The target is an ASCH domain-containing protein from Streptomyces.

Target sequence: MTAAEPREVRGLTVRQPHAACIAYAGKTIENRVQPWSYRGTILIHAGASIDKAAKKHPPMAAVVRGLQLEQRAVIAVARIADCHADDGECTPWSLPGYNHFVLDDVTALHLPVPHQEGQLGLWFPPAELVARVRLQLDDDTAVRLLGQEA

Starting nanobody, numbered sequentially along the chain: QVQLQESGGGLVQAGGSLRLSCTTSGFRRDFGVISWFRQAPGEEREFVGAISSLLGTTDYADSVKGRFTISRDNAKNTFYLQMNSLKTEDTAVYYCAKVYLIYRTRSASTYYYWGQGTQVTVSS

The predicted pose of the binder on its target:
């Protein structure tokens, strides 16, 4: 077959400013109560909600002060590389008592792609959303993270 | 269509000065880290310096610190690399690069948008 199959892709809805911290500030840990076995590409979807308490966290203060935070849009693509239960201290982004999902290959979209409704946990993005996200990445990155087009 | 265009390269005598320009176009968000890298024949790309547009802070490789300065012309979406006290070892193709990040990084693999490069040749 001359083209690789499309990669499995999931969506992950993240409250702001955490979504922007992942996309723009080097946040490589996403904290969740429930462990997931999925490894692979996720669309970082900035949801409708704002985590107001996060303004007190110093790594997030620059993001909140300096950027207009996107909501109801996919703003980046990333890869879940690993997941482990809290083992003390992975990074400044890690929270005690949570599962730490290690994100790598984080790539901010050229332009956010609107998507109104988030879902809990990992969700299956519509094919049209994935196609619109692909348009906001260069070809090499899109192939690496989303796979070949049909 | 996002583009970075370097200009201002050329031949210069050692001890001289040269200013490179990086003109950005097609970017619809007004933030990021802009960096200069250089590559001599047979070598890997080497970090030269970076500026965070949001924080206004700069970082420079030790080999150029005190001689090179990065600045921005807000009116033209242009970033400059002012190179003073040039040495023959500064001879390379110079690239500008950009990524949507807040904090500066020296790693070439982190930068997403790249220009095509401009040649700087420093003669003795």
């Amino acid at each position: 077959m001359t083209a690789a199959e499309p990669r499995e892709v999931r969506g992950l809805t993240v409250r702001q400013p955490h979504a922007a911290c992942i996309a723009y500030a080097g946040k490589t840990i996403e904290n969740r109560v429930q462990p997931w076995s999925y490894r692979g590409t996720i669309l970082i979807h900035a949801g409708a909600s704002i985590d107001k308490a996060a303004k007190k966290h110093p790594p997030m203060a620059a993001v909140v002060r300096g950027l207009q935070l996107e909501q109801r849009a996919v703003i980046a693509v990333a890869r879940i590389a690993d997941c482990h239960a809290d083992d003390g201290e992975c990074t400044p982004w890690s929270l005690p008592g949570y599962n730490h999902f290690v994100l790598d290959d984080v790539t901010a979209l050229h332009l956010p792609v609107p998507h109104q409704e988030g879902q809990l946990g990992l969700w299956f993005p519509p094919a049209e959303l994935v196609a619109r996200v692909r348009l906001q990445l260069d070809d090499d990155t899109a192939v690496r993270l989303l796979g070949q087009e049909a | 269509q996002v583009q970075l265009q370097e200009s201002g390269g050329g031949l210069v005598q050692a001890g001289g000065s040269l200013r490179l320009s990086c003109t950005t176009s097609g970017f619809r968000r007004d933030f990021g880290v802009i960096s200069w890298f250089r590559q001599a024949p047979g070598e890997e790309r080497e970090f030269v310096g970076a500026i965070s547009s949001l924080l206004g802070t700069t970082d420079y490789a030790d080999s150029v610190k005190g001689r090179f300065t990065i600045s921005r012309d807000n009116a033209k979406n242009t970033f400059y690399l002012q190179m003073n006290s040039l040495k023959t070892e500064d001879t390379a193709v110079y690239y500008c690069a950009k990524v949507y990040l807040i904090y500066r990084t020296r790693s070439a693999s982190t930068y997403y948008y790249w220009g095509q490069g401009t040649q700087v040749t420093v003669s003795s």

All structures and binding changes described here are computed predictions, not laboratory measurements.

## Round 1: R29Y

The starting nanobody is the first reference. Its CDR1 residue R29 forms a salt bridge with target E70, lies against target Y24, and hydrogen-bonds to Y24 and the backbone of target L109 and H110. With R29Y installed, the nanobody is predicted to be an inferior binder. No reliable pose emerges, plausibly because tyrosine cannot reproduce arginine's charge and spread of hydrogen bonds.

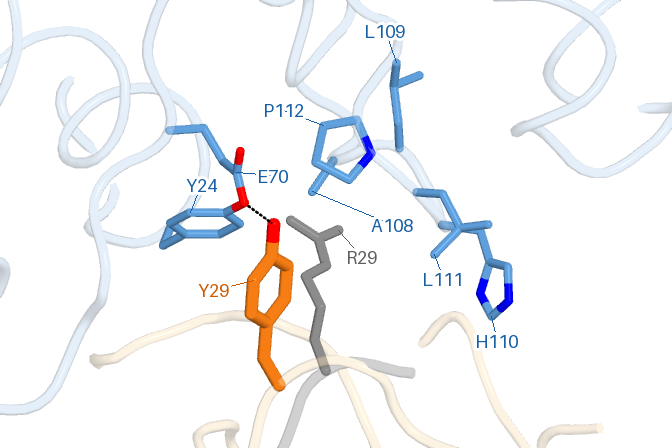
R29Y near target Y24, E70, L109 and H110, with the old side chain gray, the new one orange and target residues blue. Here and below, any dashes link polar atoms that lie close in one sampled model; the text follows the consensus of the predictions, so the two can differ.

## Round 2: G26Y and R29Y

R29Y is now paired with G26Y, at a CDR1 glycine that only grazes target H110. With both in place, predicted binding is much weaker than for the reference. The variant's placement is uncertain. A ring at position 26 may restrict the loop, compounding the loss of the arginine.

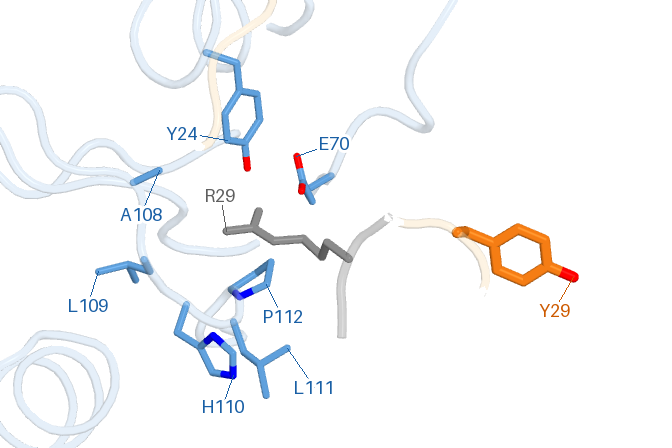
R29Y, overlaid on the reference pose, near target Y24, E70 and H110.

## Round 3: R28F

Binder R28, also in CDR1, rests against target L111. For variant R28F, modelled affinity is far lower than the reference's. There is no dependable pose. Phenylalanine might seem a good partner for leucine, so that contact alone does not explain the loss.

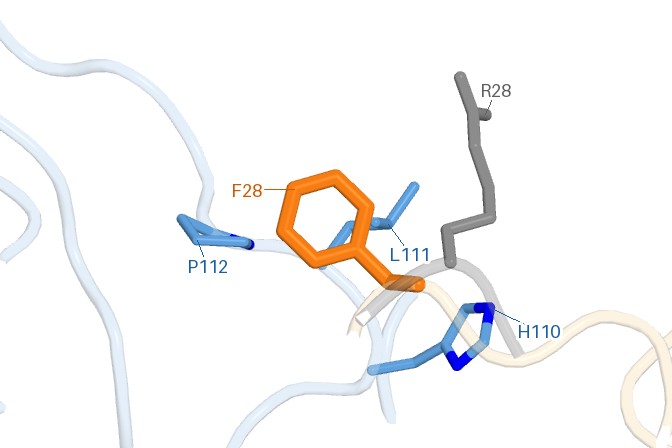
R28F, overlaid on the reference pose, beside target H110, L111 and P112.

## Round 4: Y100L

In CDR3, binder Y100 sits against target Y24 and A108. Y100L is predicted to weaken binding. The new contacts cannot be read with confidence, but leucine lacks both the flat ring and the hydroxyl, suggesting that hydrophobicity alone is insufficient here.

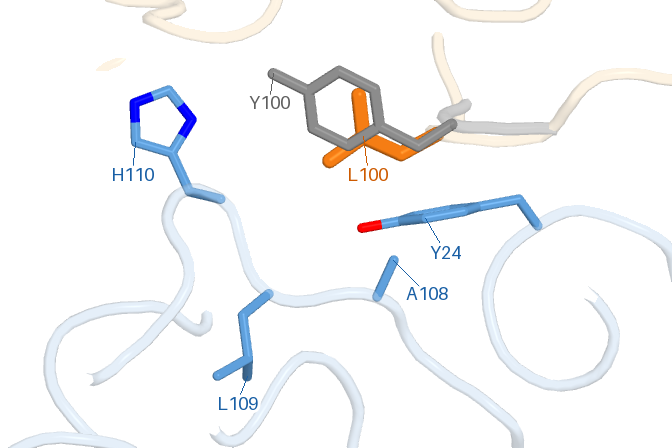
Y100L among target Y24, A108, L109 and H110.

## Round 5: I102T and Y103K

Binder I102 in CDR3 contacts target Y24 and V63 and shares a backbone hydrogen bond with Y24, while binder Y103 leans on target A25. Following I102T and Y103K, computed binding is greatly reduced. No clear pose results. Both mutations bring polarity to a largely nonpolar patch, a likely cost that cannot be divided between them.

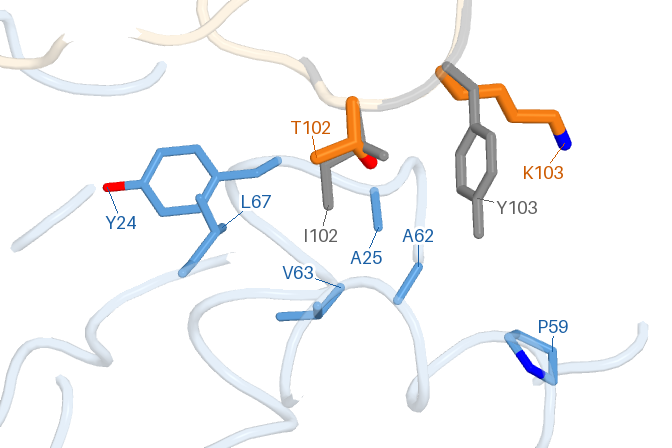
I102T and Y103K, overlaid on the reference pose, near target Y24, A25 and V63.

## Round 6: F31I

The ring of binder F31, in CDR1, lies against target Y24 and L67. With F31I installed, the nanobody is expected to be a poorer binder. Its position on the target is unresolved. In this version of the loop, the smaller, branched isoleucine may fill the space less well.

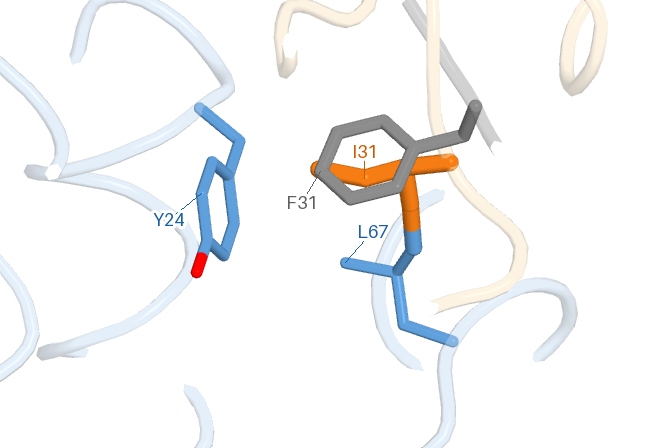
F31I beside target Y24 and L67.

## Round 7: I102R

This mutation changes only binder I102, the neighbour of target Y24 and V63. With I102R in place, predicted binding is far weaker than for the reference. The model offers no trustworthy pose. A long, charged side chain probably suits this nonpolar surface badly, consistent with round 5.

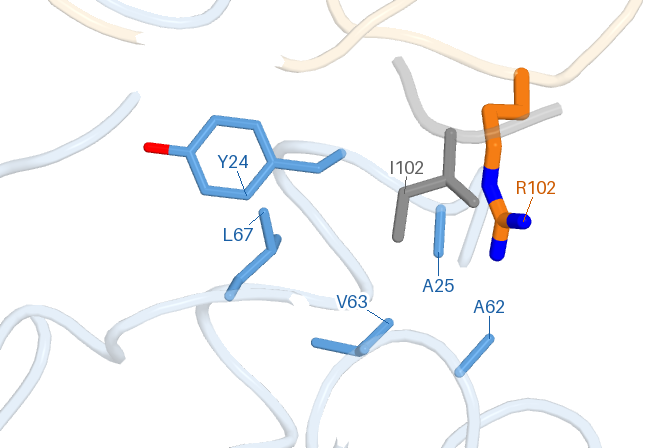
I102R, overlaid on the reference pose, near target Y24, V63 and L67.

## Round 8: Y112K

Binder Y112 in CDR3 touches target T107, D138 and T141, and hydrogen-bonds to the side chain and backbone of D138. Variant Y112K has higher predicted affinity and becomes the reference.

K112 keeps the T107 contact but sits near the like charge of target R144, so its own contacts do not explain the gain. Elsewhere, binder Y100 trades target A108 for packing and a hydrogen bond with target H110, and binder I102 reaches target L67. The benefit may come from this resettling of CDR3.

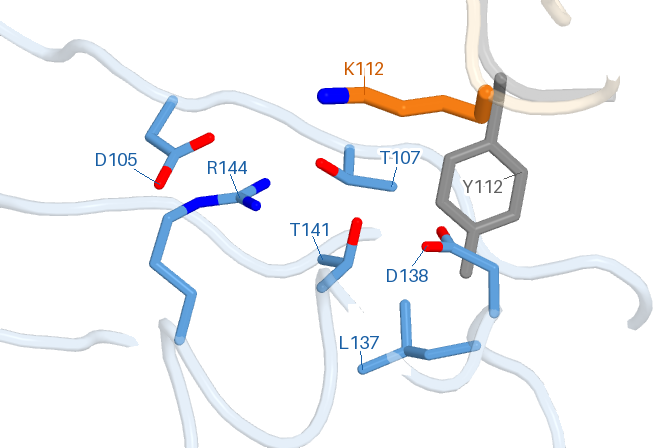
Y112K near target T107, D138, T141 and R144.

## Round 9: Y100H and Y113F

Binder Y100 now contacts target Y24 and H110, hydrogen-bonding to the latter, while binder Y113 only brushes H110. Together, Y100H and Y113F are predicted to weaken binding sharply. No pose is reliable. The shorter histidine may fail to span tyrosine's contacts, although an effect of Y113F cannot be excluded.

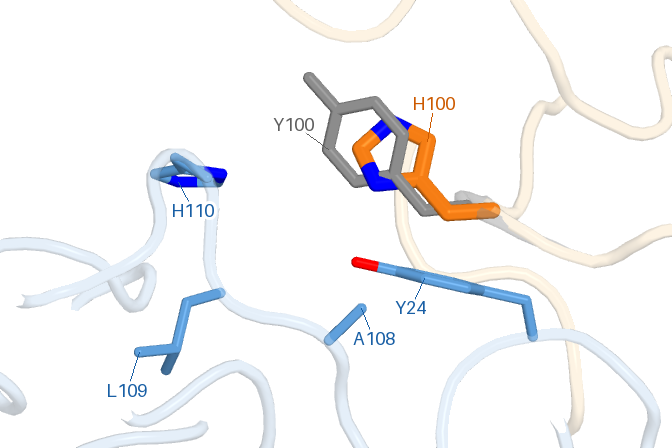
Y100H among target Y24, A108, L109 and H110.

## Round 10: R29Y

In the reference carrying K112, binder R29 still engages target Y24, E70 and the backbone of L109 and H110. Following R29Y, modelled binding is greatly reduced. The geometry is again uncertain. As in round 1, the likely cost is losing the arginine's polar network with nothing to replace it.

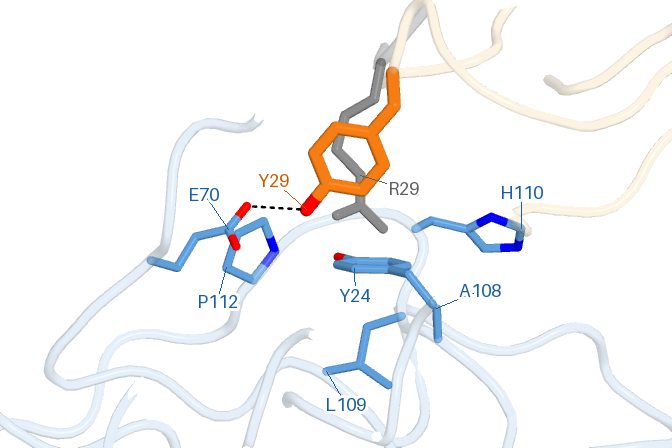
R29Y near target Y24, E70, L109 and H110.

## Round 11: F31W and L54I

Binder F31 contacts target Y24 and L67, and binder L54 in CDR2 covers target G66 and L67. With F31W and L54I installed, the nanobody is predicted to be a far inferior binder. The complex has no well-defined arrangement. Tryptophan may be too bulky, or isoleucine's branching may fit poorly against G66, and this pair cannot distinguish the two.

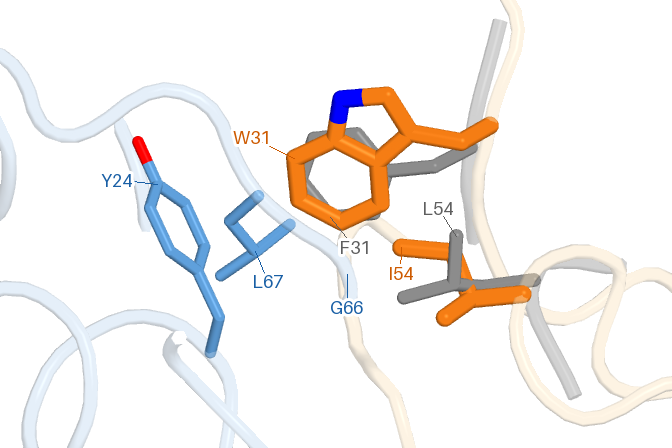
F31W and L54I beside target Y24, G66 and L67.

## Round 12: R29D and F31I

These mutations replace binder R29, with its bonds to target Y24, E70, L109 and H110, and binder F31, which lies on target Y24 and L67. With R29D and F31I in place, predicted binding is stronger than for the reference, and both are carried forward.

D29 makes no lasting target contact, but binder R28 takes over the hydrogen bond to Y24 and the salt bridge with E70. I31 stays against Y24, binder Y100 gains target L109, and binder I102 loses target L67. The site therefore seems to need an arginine, which either loop position can supply. Aspartate may vacate the site for R28 where tyrosine would obstruct it. F31I alone is unfavourable in round 6, but R29D is never tested alone, so the gain belongs to the pair.

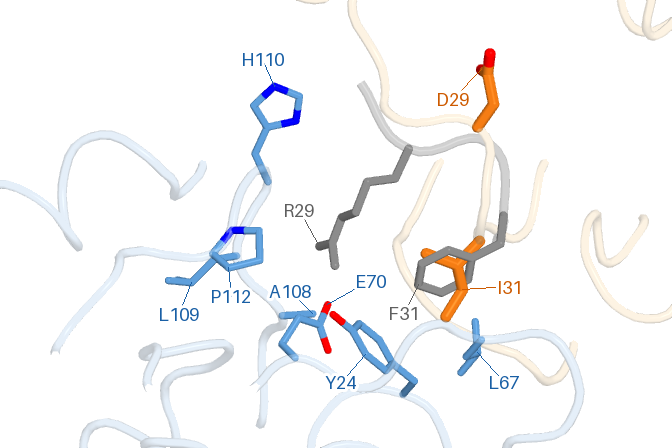
R29D and F31I near target Y24, L67, E70 and H110.

## Round 13: R28W

Binder R28 now pairs with target E70, hydrogen-bonds to target Y24 and the H110 backbone, and rests on target L111. For variant R28W, computed affinity is far lower than the reference's. No convincing pose is found. Tryptophan cannot form the salt bridge, and position 29 no longer offers a substitute arginine, which probably explains the drop.

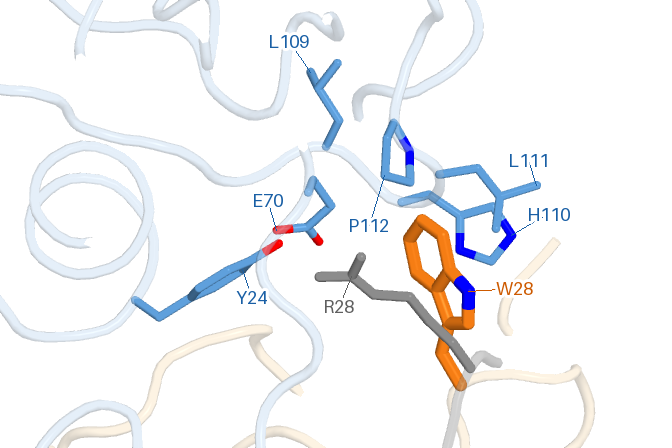
R28W, overlaid on the reference pose, near target Y24, E70, H110 and L111.

## Round 14: R104I

Binder R104 lies in CDR3 without any persistent contact with the target. R104I is predicted to strengthen binding and joins the reference. I104 makes no stable contact either, so the interface does not explain the result. An effect on loop shape or overall charge is possible.

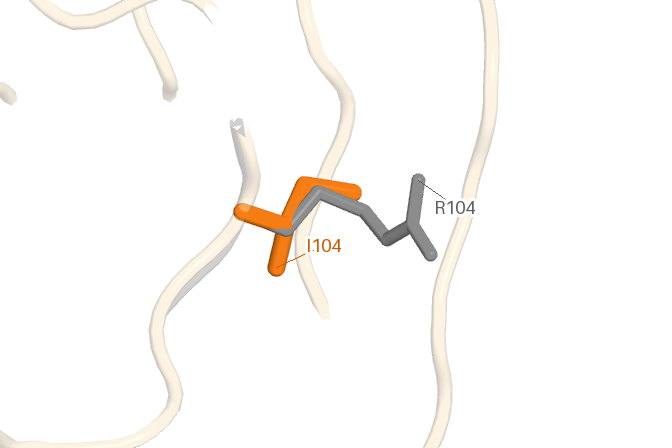
R104I, with no target residue close enough to be drawn.

## Round 15: G26F and L54A

The backbone of binder G26 hydrogen-bonds to target H110, and binder L54 lies against target G66 and L67. Following G26F and L54A, predicted binding is reduced.

F26 settles against target H110 and L111, and the binder's N-terminus gains contacts with target D138 and D139. However, A54 hardly reaches G66 and L67, binder R28 loses its Y24 hydrogen bond and H110 packing, and binder Y103 leaves target A25. These losses appear to outweigh the gains, though neither mutation is isolated.

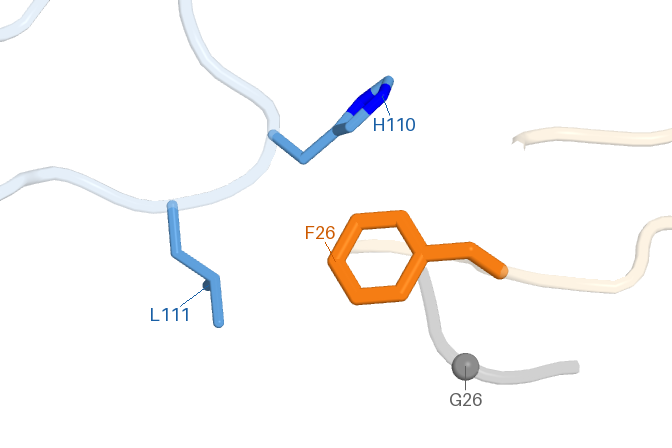
G26F beside target H110 and L111.

## Round 16: R28V

Binder R28 bonds to target Y24, E70 and the backbone of L109 and H110, while lying along H110 and L111. With R28V installed, the nanobody is expected to be a much poorer binder. Its pose is undetermined, but a short, nonpolar valine presumably cannot replace any of the arginine's polar side-chain interactions.

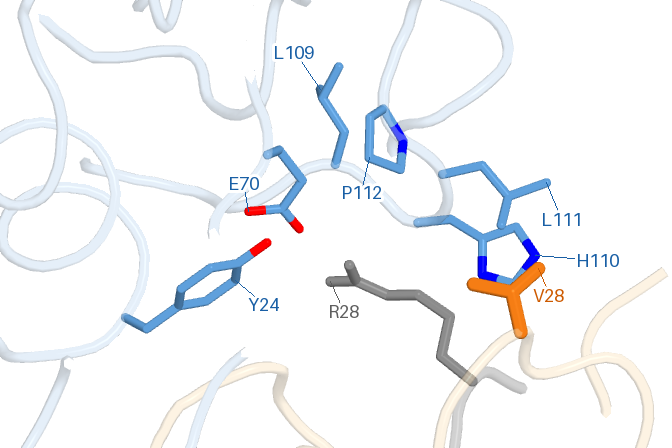
R28V, overlaid on the reference pose, near target Y24, E70, L109 and H110.

## Round 17: D30L and Y113H

Binder D30 in CDR1 only skims target L67, and binder Y113 in CDR3 makes marginal contact with target H110, Q136 and D138. With D30L and Y113H in place, modelled binding is much weaker than for the reference.

L30 finds no consistent partner, while H113 hydrogen-bonds to D138. Binder K112 leaves target T107 and D138 for a salt bridge with target D105, binder Y100 gains target A108, and binder G26 loses its bond to H110. The new polar pairs may come at the price of a poorer overall fit, and either mutation could be responsible.

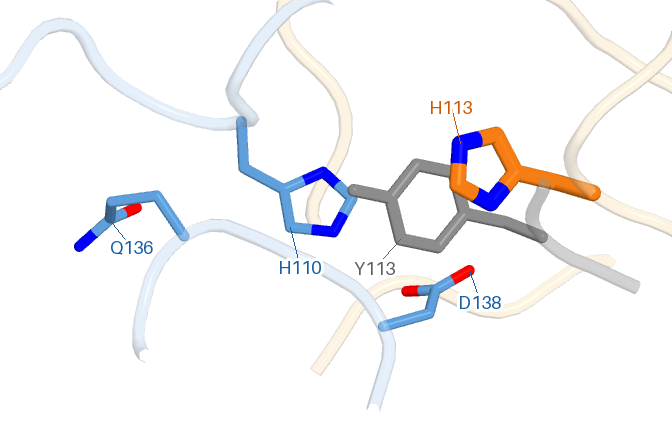
Y113H near target H110, Q136 and D138.

## Round 18: Y100V

Binder Y100 sits against target L109 and H110 and hydrogen-bonds to H110. Variant Y100V has far lower predicted affinity than the reference.

V100 contacts target Y24 and A108 instead, and the binder's N-terminus picks up target D138 and D139. Meanwhile, binder G26 loses its bond to H110, and binder R28 loses its bonds to the L109 and H110 backbone. Tyrosine thus seems to help seat CDR1 on this target loop, in keeping with the losses seen in the leucine and histidine variants.

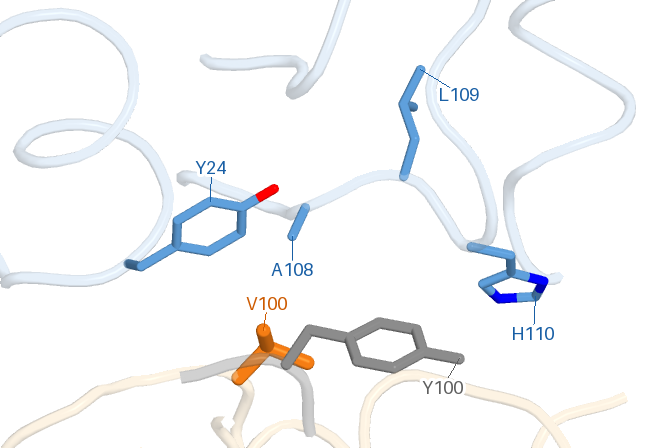
Y100V among target Y24, A108, L109 and H110.

## The best design

The round 14 variant ranks highest. It carries R29D, F31I, R104I and Y112K and is predicted to bind far better than the starting nanobody, with a confidently modelled interface.

Final sequence: QVQLQESGGGLVQAGGSLRLSCTTSGFRDDIGVISWFRQAPGEEREFVGAISSLLGTTDYADSVKGRFTISRDNAKNTFYLQMNSLKTEDTAVYYCAKVYLIYITRSASTYKYWGQGTQVTVSS

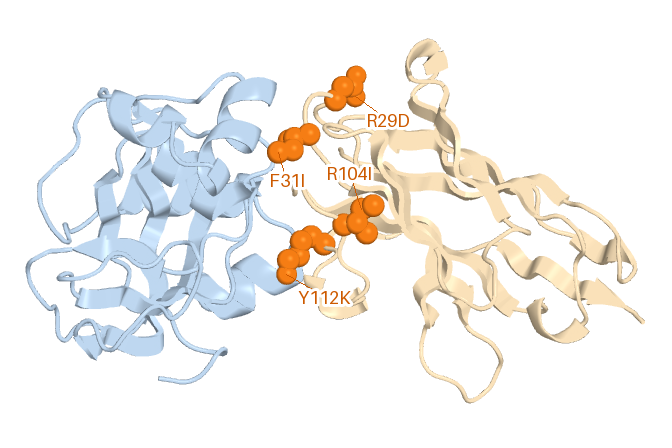
The whole final complex, with the target pale blue, the binder pale orange and the side chains that differ from the start as orange spheres.

## What the target wants from a binder

The predictions favour a CDR1 arginine that pairs with target E70 and hydrogen-bonds to target Y24 and the backbone of L109 and H110. The best arrangement supplies it from binder position 28, alongside D29 and I31. They also favour tyrosine at binder position 100, whose contact with target H110 complements the backbone hydrogen bond from binder G26.

Around target Y24, A25, V63, G66 and L67, the preferred partners are largely nonpolar: binder I31, L54, L101, I102 and Y103. Lysine at binder position 112 and isoleucine at 104 are favoured too, apparently for indirect reasons.

The predictions argue against aromatic or small nonpolar replacements for binder R28, tyrosine at 29, smaller residues at 100 and a positive charge at 102. Rings at 26, tryptophan at 31, substitutions at 54 and the polar pair T102 and K103 also fare poorly, though each is tested only in combination. Added contacts near target D138 do not appear to compensate for loosening the hold on target Y24 and H110.